Side-chain recognition between a minibinder and a Marinobacterium protein

The target is an antibiotic biosynthesis monooxygenase family protein from Marinobacterium: MYARHLTFRSTPDNRPEIEAFAGEVYAFFQTLDGFVSVVFGVSEDETEYGSFSLWDTREAAENAGRRAGEEIATRHKRVMMTKAEVKYFEAFSPAQLNRRD

The starting design is a minibinder of 88 residues: PSKEEIDDMLGEANDELVDLLEDPETSEEDKEALQRLMLFLHKIEAKGDKEAMKKGIKIAEEKVKNMGPKVAKKLRKYLAAMYLLANQ

The two are predicted to dock like this:
């Protein structure tokens, strides 16, 4: 599994639109092969926003980023003060997480 | 144009402004002025007040006159899209 970490800077005033944007991204990710989960977040001062998504493969994560950029992000780029910064991580789980009672 | 088309225009224009902030050929004076102007315009847009947008566009148009021609061109593209939003 691979994680995709995306961040960008914005403002507190843009938070309502960014939350709506996140909802569109979540709905879209649910339609894609290999989607596992996503968490959206914001910094304490509301100037940095982002997501951490989990995918079956790196290729699925990269496709999701490309598709969301083309199909959703253009309409919401007006809230961005920076380009999105994207990183990929090979996901690993400690033994404690693999034990589900 | 539809609301969706205007949003797409604003997004594309904003992306071009962010490109200028990252472009090493953009002067530091222009980067600072551009960043301050983007914060001002984003704040006005977030309020959704159409009369405030029209006033903000006029203020921004005066400030654009003091910027380099490449930055001014991209800002005017953004302001044109914002004007469409303000008149929906």
């Amino acid at each position: 599994m691979y994680a995709r970490h995306l961040t960008f800077r914005s403002t507190p005033d843009n938070r309502p639109e960014i939350e709506a944007f996140a909802g569109e991204v979540y709905a879209f990710f649910q339609t894609l092969d290999g989607f596992v989960s996503v968490v959206f977040g914001v910094s304490e001062d509301e100037t940095e926003y982002g997501s951490f998504s989990l995918w079956d493969t790196r290729e699925a994560a990269e496709n999701a980023g490309r598709r969301a950029g083309e199909e959703i992000a253009t309409r919401h780029k007006r809230v961005m003060m920076t380009k999105a910064e994207v990183k990929y991580f090979e996901a690993f789980s400690p033994a404690q997480l693999n034990r589900r009672d | 144009p539809s609301k969706e088309e205007i949003d797409d225009m604003l997004g594309e224009a904003n992306d071009e402004l962010v490109d200028l902030l990252e472009d090493p050929e953009t002067s530091e004076e222009d980067k600072e002025a551009l960043q301050r102007l983007m914060l001002f315009l984003h704040k006005i847009e977030a309020k959704g007040d159409k009369e405030a947008m029209k006033k903000g566009i006029k203020i921004a148009e005066e400030k654009v006159k003091n910027m380099g021609p490449k930055v001014a061109k991209k800002l005017r593209k953004y302001l044109a899209a914002m004007y469409l939003l303000a008149n929906q």

The site comprises a target helix bearing Thr74, Lys77, Arg78 and Val79, the following loop from Met80 to Lys83, and a neighbouring patch around Asp13. The binder's first helix lies along the basic residues, its Asn14 hydrogen bonding to the backbone of target Lys77 and Met80. Its second helix covers target Met81 and reaches Asp13. All structures and binding outcomes described here are computed, not measured. Each step makes one substitution in the parent sequence, the best design up to that point, and is judged against it.

Asp8Met, in the first helix, ranks better and is carried forward. The aspartate only grazes target Thr74 and Arg75, whereas methionine rests against Arg75. A longer, nonpolar side chain probably makes better use of the aliphatic surface of this target helix.

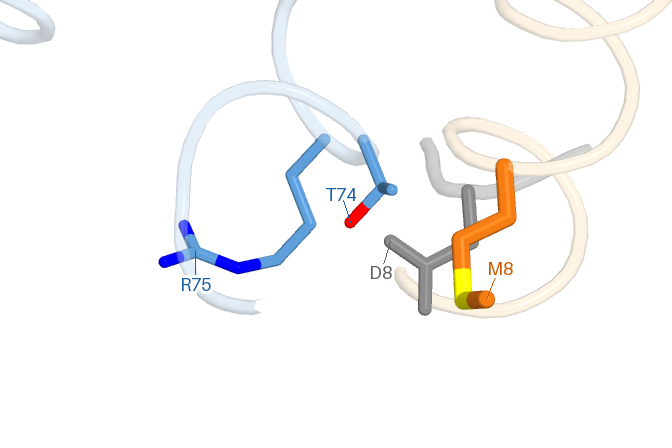
Asp8Met beside target Thr74 and Arg75, with the old side chain in gray, the new one in orange and target residues in blue. Throughout, dashed lines are the polar contacts of just the one model drawn; some don't hold up in repeat predictions, and the text doesn't count them.

With Leu39Ile, in the second helix, the modelled interface improves greatly, and the substitution is kept. Both isomers lie against target Met81, but nearby binder His42 gains a hydrogen bond to target Asn14 and contact with Val79. The β-branched side chain may act indirectly, by changing how the helix settles on the target.

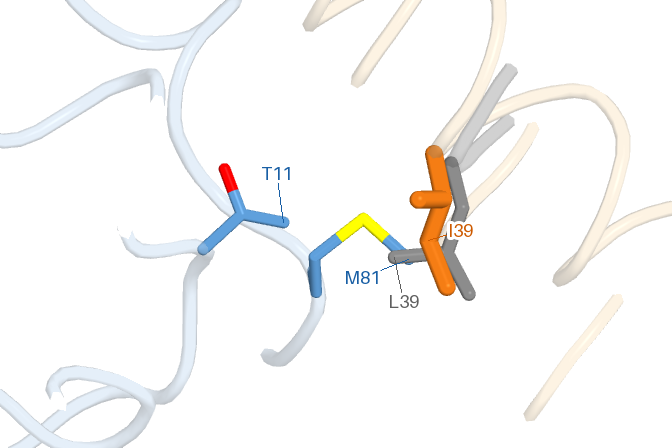
Leu39Ile with target Thr11 and Met81.

Asp19Glu gives a poorer predicted binder and is dropped. The first-helix aspartate forms a salt bridge with target Lys83, which glutamate scarcely contacts despite its identical charge. Binder Glu22 gains contact with that lysine, while binder Asn14 loses its packing against target Lys77. The cost may lie in this wider rearrangement more than in the missing ion pair.

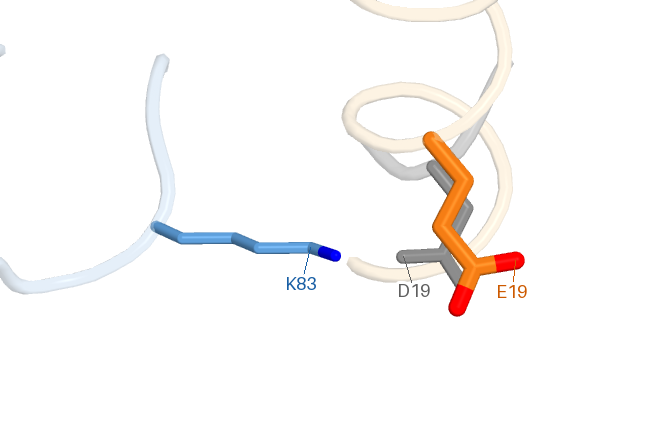
Asp19Glu next to target Lys83.

His42Thr ranks far worse, so histidine stays. From the second helix, the imidazole hydrogen bonds to target Asn14 and the backbone of Arg78, and leans on Val79. The threonine variant cannot be placed reliably on the target, so its contacts are unknown. Threonine is presumably too short to span these partners.

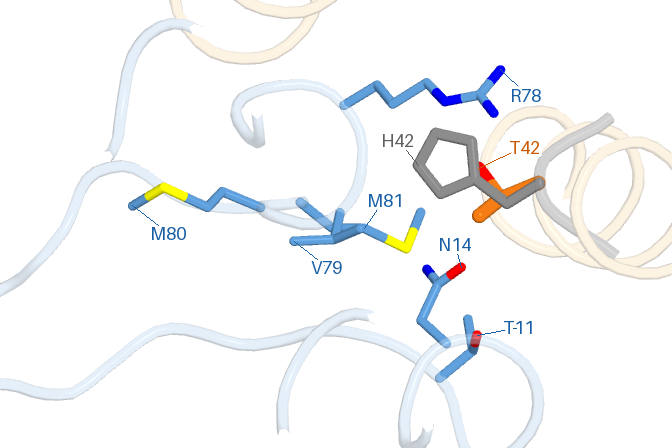
His42Thr among target Asn14, Arg78, Val79 and Met81.

Leu10Ser is predicted to weaken binding and is set aside. Leucine, in the first helix, lies along target Arg78, which serine hardly reaches. Binder Asn14 and His42 also lose packing against target Lys77 and Val79, respectively. Arginine has a hydrocarbon stem beneath its charge, and covering it may steady the surrounding contacts.

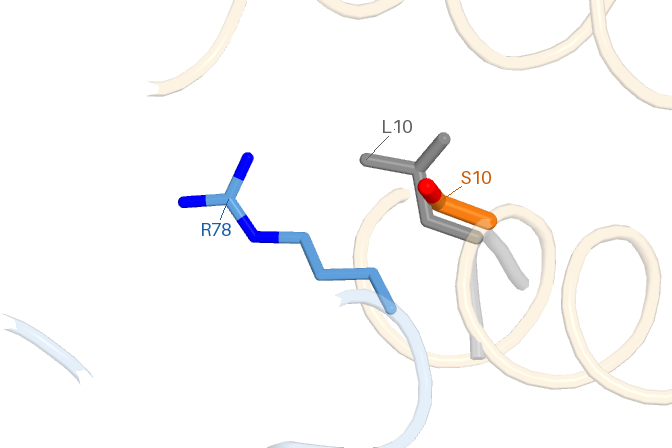
Leu10Ser beside target Arg78.

The modelled interface deteriorates sharply with Glu22Tyr, and the parent sequence stands. The first-helix glutamate only brushes target Lys83, while tyrosine packs against it and hydrogen bonds to its backbone. Binder Asn14 loses its packing on target Lys77, but the contacts do not readily explain so large a penalty.

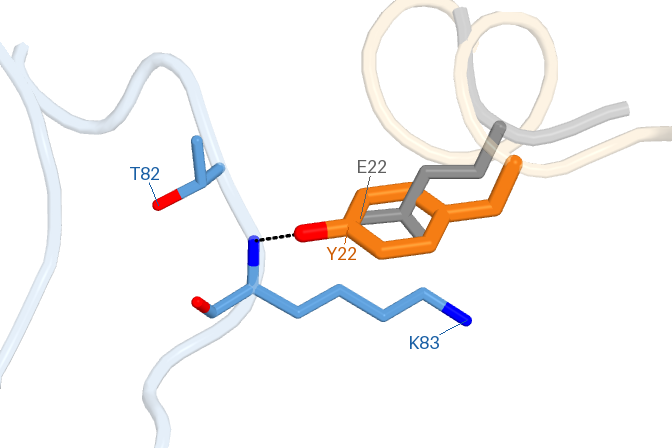
Glu22Tyr with target Thr82 and Lys83.

Leu10Phe makes a much poorer predicted binder and is discarded. Both side chains lie against target Arg78, so the contacts offer no explanation. Taken with the serine result, this suggests that the position needs the size and shape of leucine, and that hydrophobicity alone is insufficient.

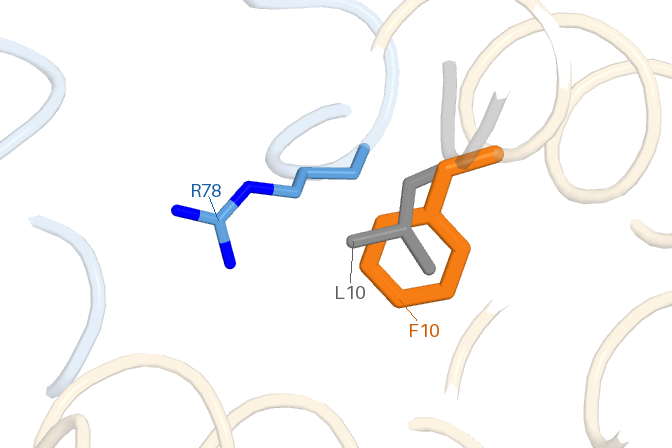
Leu10Phe beside target Arg78.

Ala46His ranks far worse and is not retained. The second-helix alanine sits against target Asp13. Histidine hydrogen bonds to that residue's backbone and reaches target Pro16, but binder His42 loses its bond to target Asn14 and its contact with Val79, and binder Asn14 no longer packs against target Lys77. The added bulk seems to buy peripheral contacts at the expense of central ones.

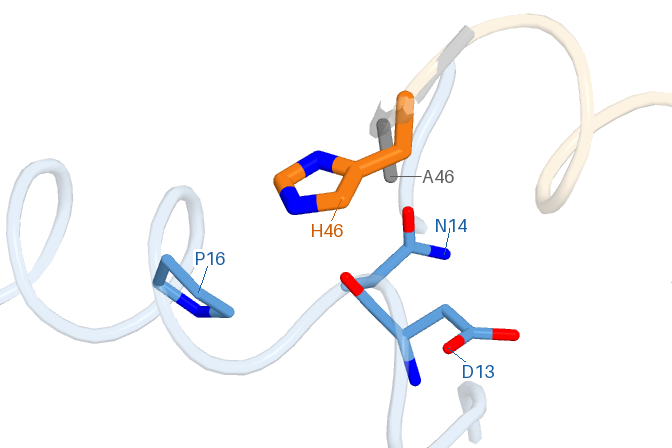
Ala46His near target Asp13, Asn14 and Pro16.

Glu45Ile is predicted to strengthen binding and joins the parent sequence. Although opposite in charge to target Arg78, the second-helix glutamate makes only glancing contact with it, while isoleucine packs against it. The benefit may come from replacing a poorly paired carboxylate, which is costly to desolvate, with a nonpolar group.

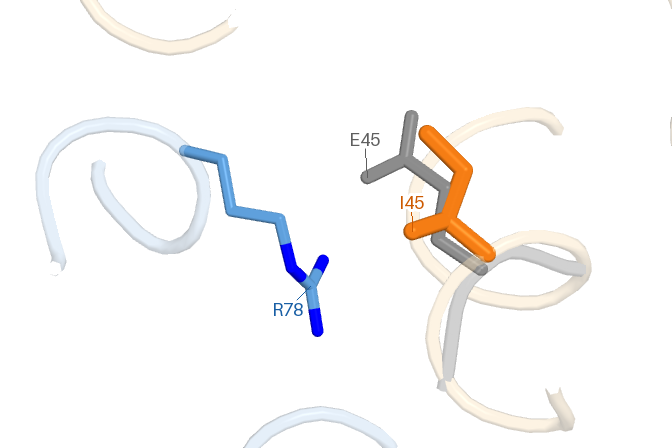
Glu45Ile next to target Arg78.

Lys43Ser leaves the ranking essentially unchanged, and lysine is kept. Both residues touch target Asp13 from the second helix, and serine adds a hydrogen bond to it. Such a bond competes with water and may merely offset the loss of a positive charge near the aspartate.

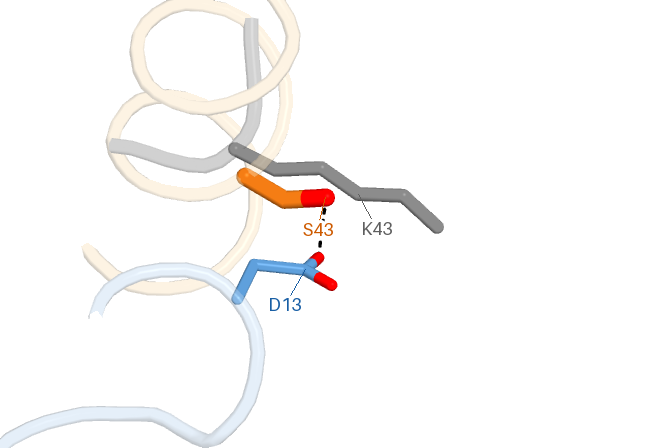
Lys43Ser with target Asp13.

Met38Arg is predicted to weaken binding greatly and is rejected. The second-helix methionine lies against target Met81. Arginine keeps that contact and adds a hydrogen bond to the Met81 backbone, but binder Val18 parts from Met81 and binder His42 loses its bond to target Asn14. Target Arg78 meanwhile pairs with binder Asp7 and comes close to the like charge of binder Lys3. A charged group in this nonpolar cluster probably disturbs the seating of both helices.

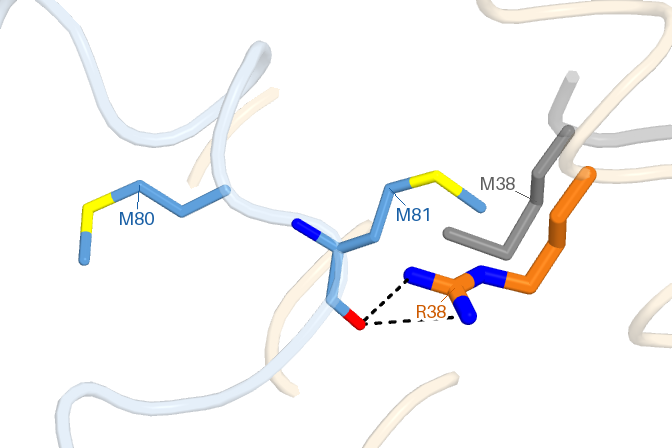
Met38Arg beside target Met80 and Met81.

Val18Ile ranks about level with the parent sequence, which keeps its valine. From the first helix, valine already meets target Met81, Thr82 and Lys83. Isoleucine also reaches Met80, while binder Asp15 loses packing against target Lys77. The loop appears to accommodate an extra carbon without rewarding it.

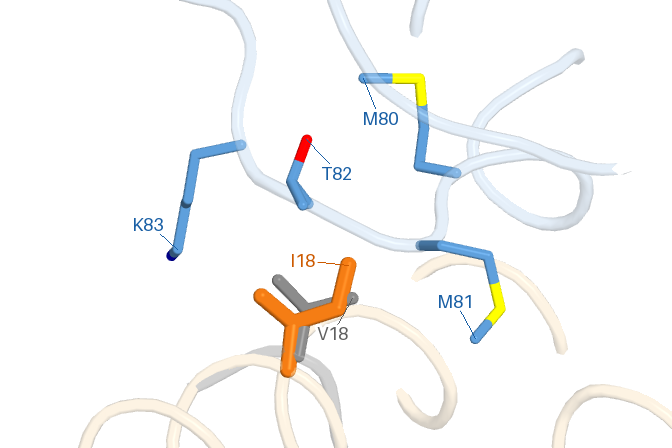
Val18Ile along target Met80, Met81, Thr82 and Lys83.

Ala46Glu yields a far poorer predicted binder, and alanine remains. No dependable bound arrangement emerges for this variant. Since alanine touches target Asp13, charge repulsion is plausible, although the histidine result suggests that size is a problem in itself.

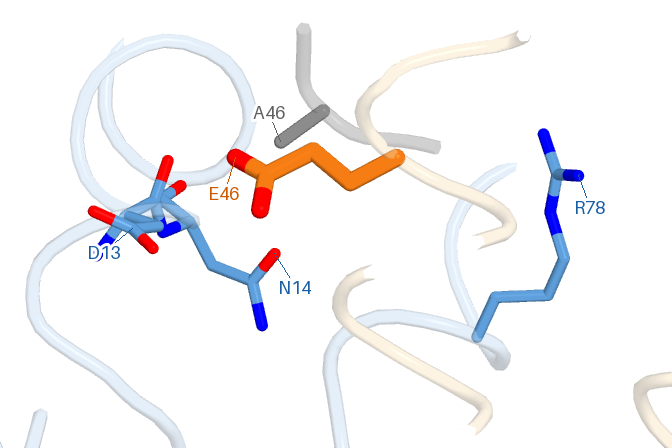
Ala46Glu with target Asp13, Asn14 and Arg78.

Predicted binding holds steady with Asp15Glu, which is not adopted. Either first-helix acid lies against target Lys77 and forms a salt bridge with it. The flexible lysine can presumably absorb the difference in length.

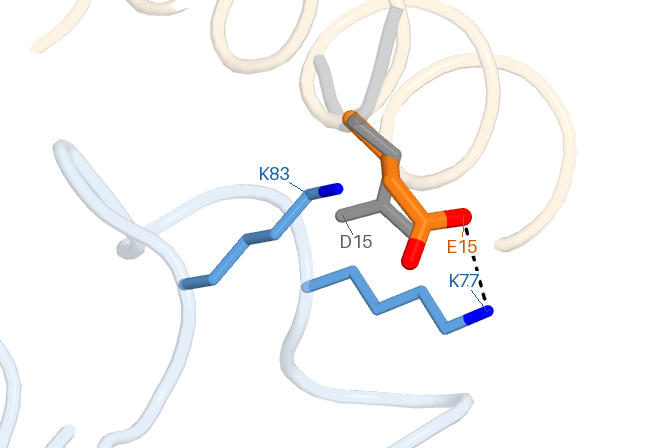
Asp15Glu near target Lys77 and Lys83.

Asp19Trp makes no appreciable difference to the ranking, so aspartate stays. The salt bridge to target Lys83 gives way to packing of the indole against that lysine. The ion pair is therefore dispensable in the model. Either way of engaging Lys83 may serve, whereas glutamate at this position achieves neither.

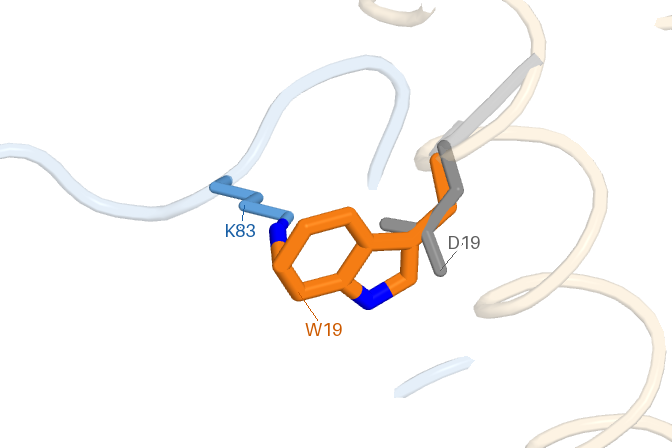
Asp19Trp next to target Lys83.

With Lys43Pro the modelled interface deteriorates severely, and the substitution is dropped. Proline still touches target Asp13, and binder Lys47 gains a salt bridge to it. However, target Arg78 loses both its backbone hydrogen bond with binder His42 and its contact with binder Ile45. Proline lacks an amide hydrogen and probably distorts the second helix right beside the histidine.

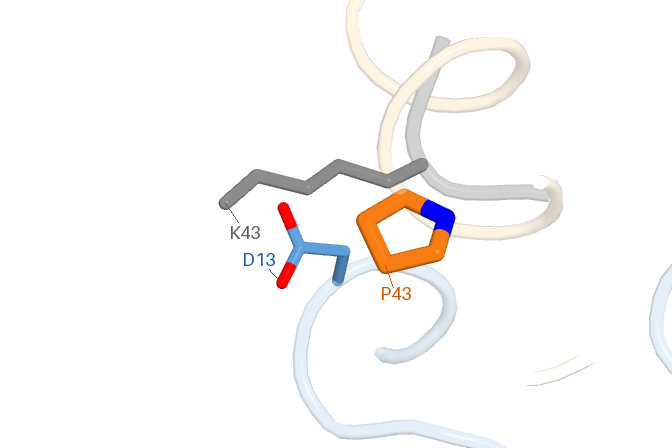
Lys43Pro with target Asp13.

Ile45Leu ranks about the same, and isoleucine is retained. Leucine only skims target Arg78, where isoleucine packs against it. This suggests that the earlier gain at this position owes more to exchanging glutamate for an aliphatic residue than to a precise fit.

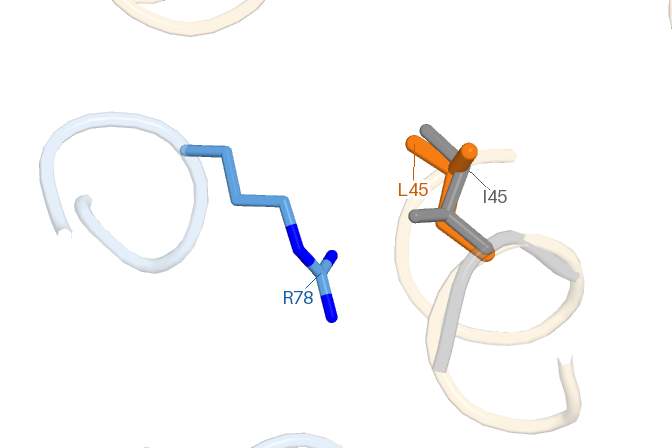
Ile45Leu beside target Arg78.

His42Tyr is a much poorer predicted binder and is not kept. Tyrosine preserves contact with target Met81 but gives up Val79 and the hydrogen bonds to target Asn14 and the Arg78 backbone. Binder Ile39 gains contact with target Thr11, while binder Ile45 loses Arg78. As with threonine, the likely shortcoming is the absence of histidine's compact, suitably spaced ring nitrogens.

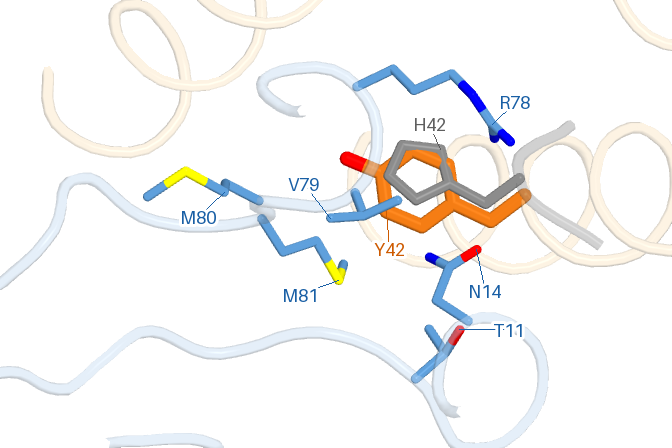
His42Tyr among target Thr11, Asn14, Arg78, Val79 and Met81.

Ile39Ser ranks worse, leaving the parent sequence as it is. In the model of this parent, isoleucine only lightly contacts target Thr11 and Met81, and serine does the same, so direct contacts do not explain the loss. An indirect role for isoleucine in seating the second helix would fit its advantage over both leucine and serine.

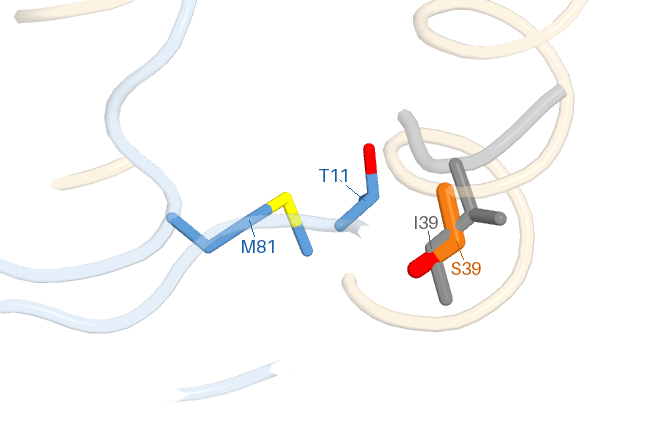
Ile39Ser with target Thr11 and Met81.

The best design overall is Asp8Met/Leu39Ile/Glu45Ile: PSKEEIDMMLGEANDELVDLLEDPETSEEDKEALQRLMIFLHKIIAKGDKEAMKKGIKIAEEKVKNMGPKVAKKLRKYLAAMYLLANQ

It ranks far better than the starting design, and its interface is predicted with confidence. In this complex, binder Met8 rests on target Thr74 rather than Arg75.

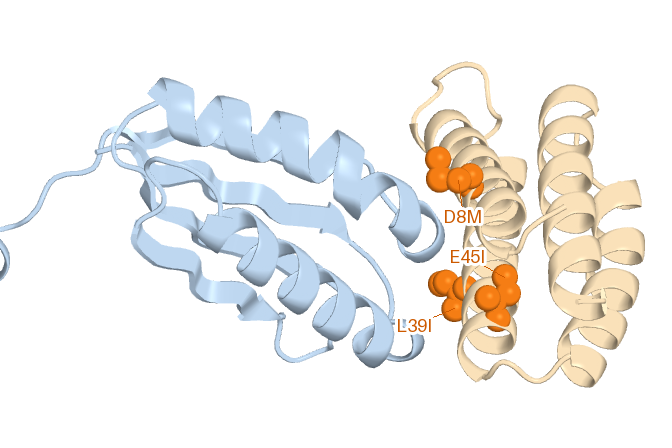
The whole final complex, with the target in pale blue, the binder in pale orange and side chains that differ from the start as orange spheres.

The predictions favor a binder that hydrogen bonds to the target backbone where helix turns into loop, with nonpolar side chains around those bonds. Binder His42 is central, linking target Asn14 to the Arg78 backbone. Binder Asn14 bonds to the backbone of target Lys77 and Met80, although no step tests it. Around these, the preferred binder residues are Leu10 and either isoleucine or leucine at 45 beside target Arg78, Met38 and either valine or isoleucine at 18 against target Met81, Ile39 nearby, Met8 on the target helix, and a small Ala46 at target Asp13. There is more latitude elsewhere on the binder, with either acid accepted at 15, aspartate or tryptophan at 19, and lysine or serine at 43.

The predictions disfavor replacing binder His42, placing proline beside it, enlarging Ala46, putting arginine at 38 or serine at 39, making Leu10 small or aromatic, and introducing glutamate at 19 or tyrosine at 22. At this site, keeping the existing contacts of binder Asn14 and His42 appears to matter more than adding new hydrogen bonds.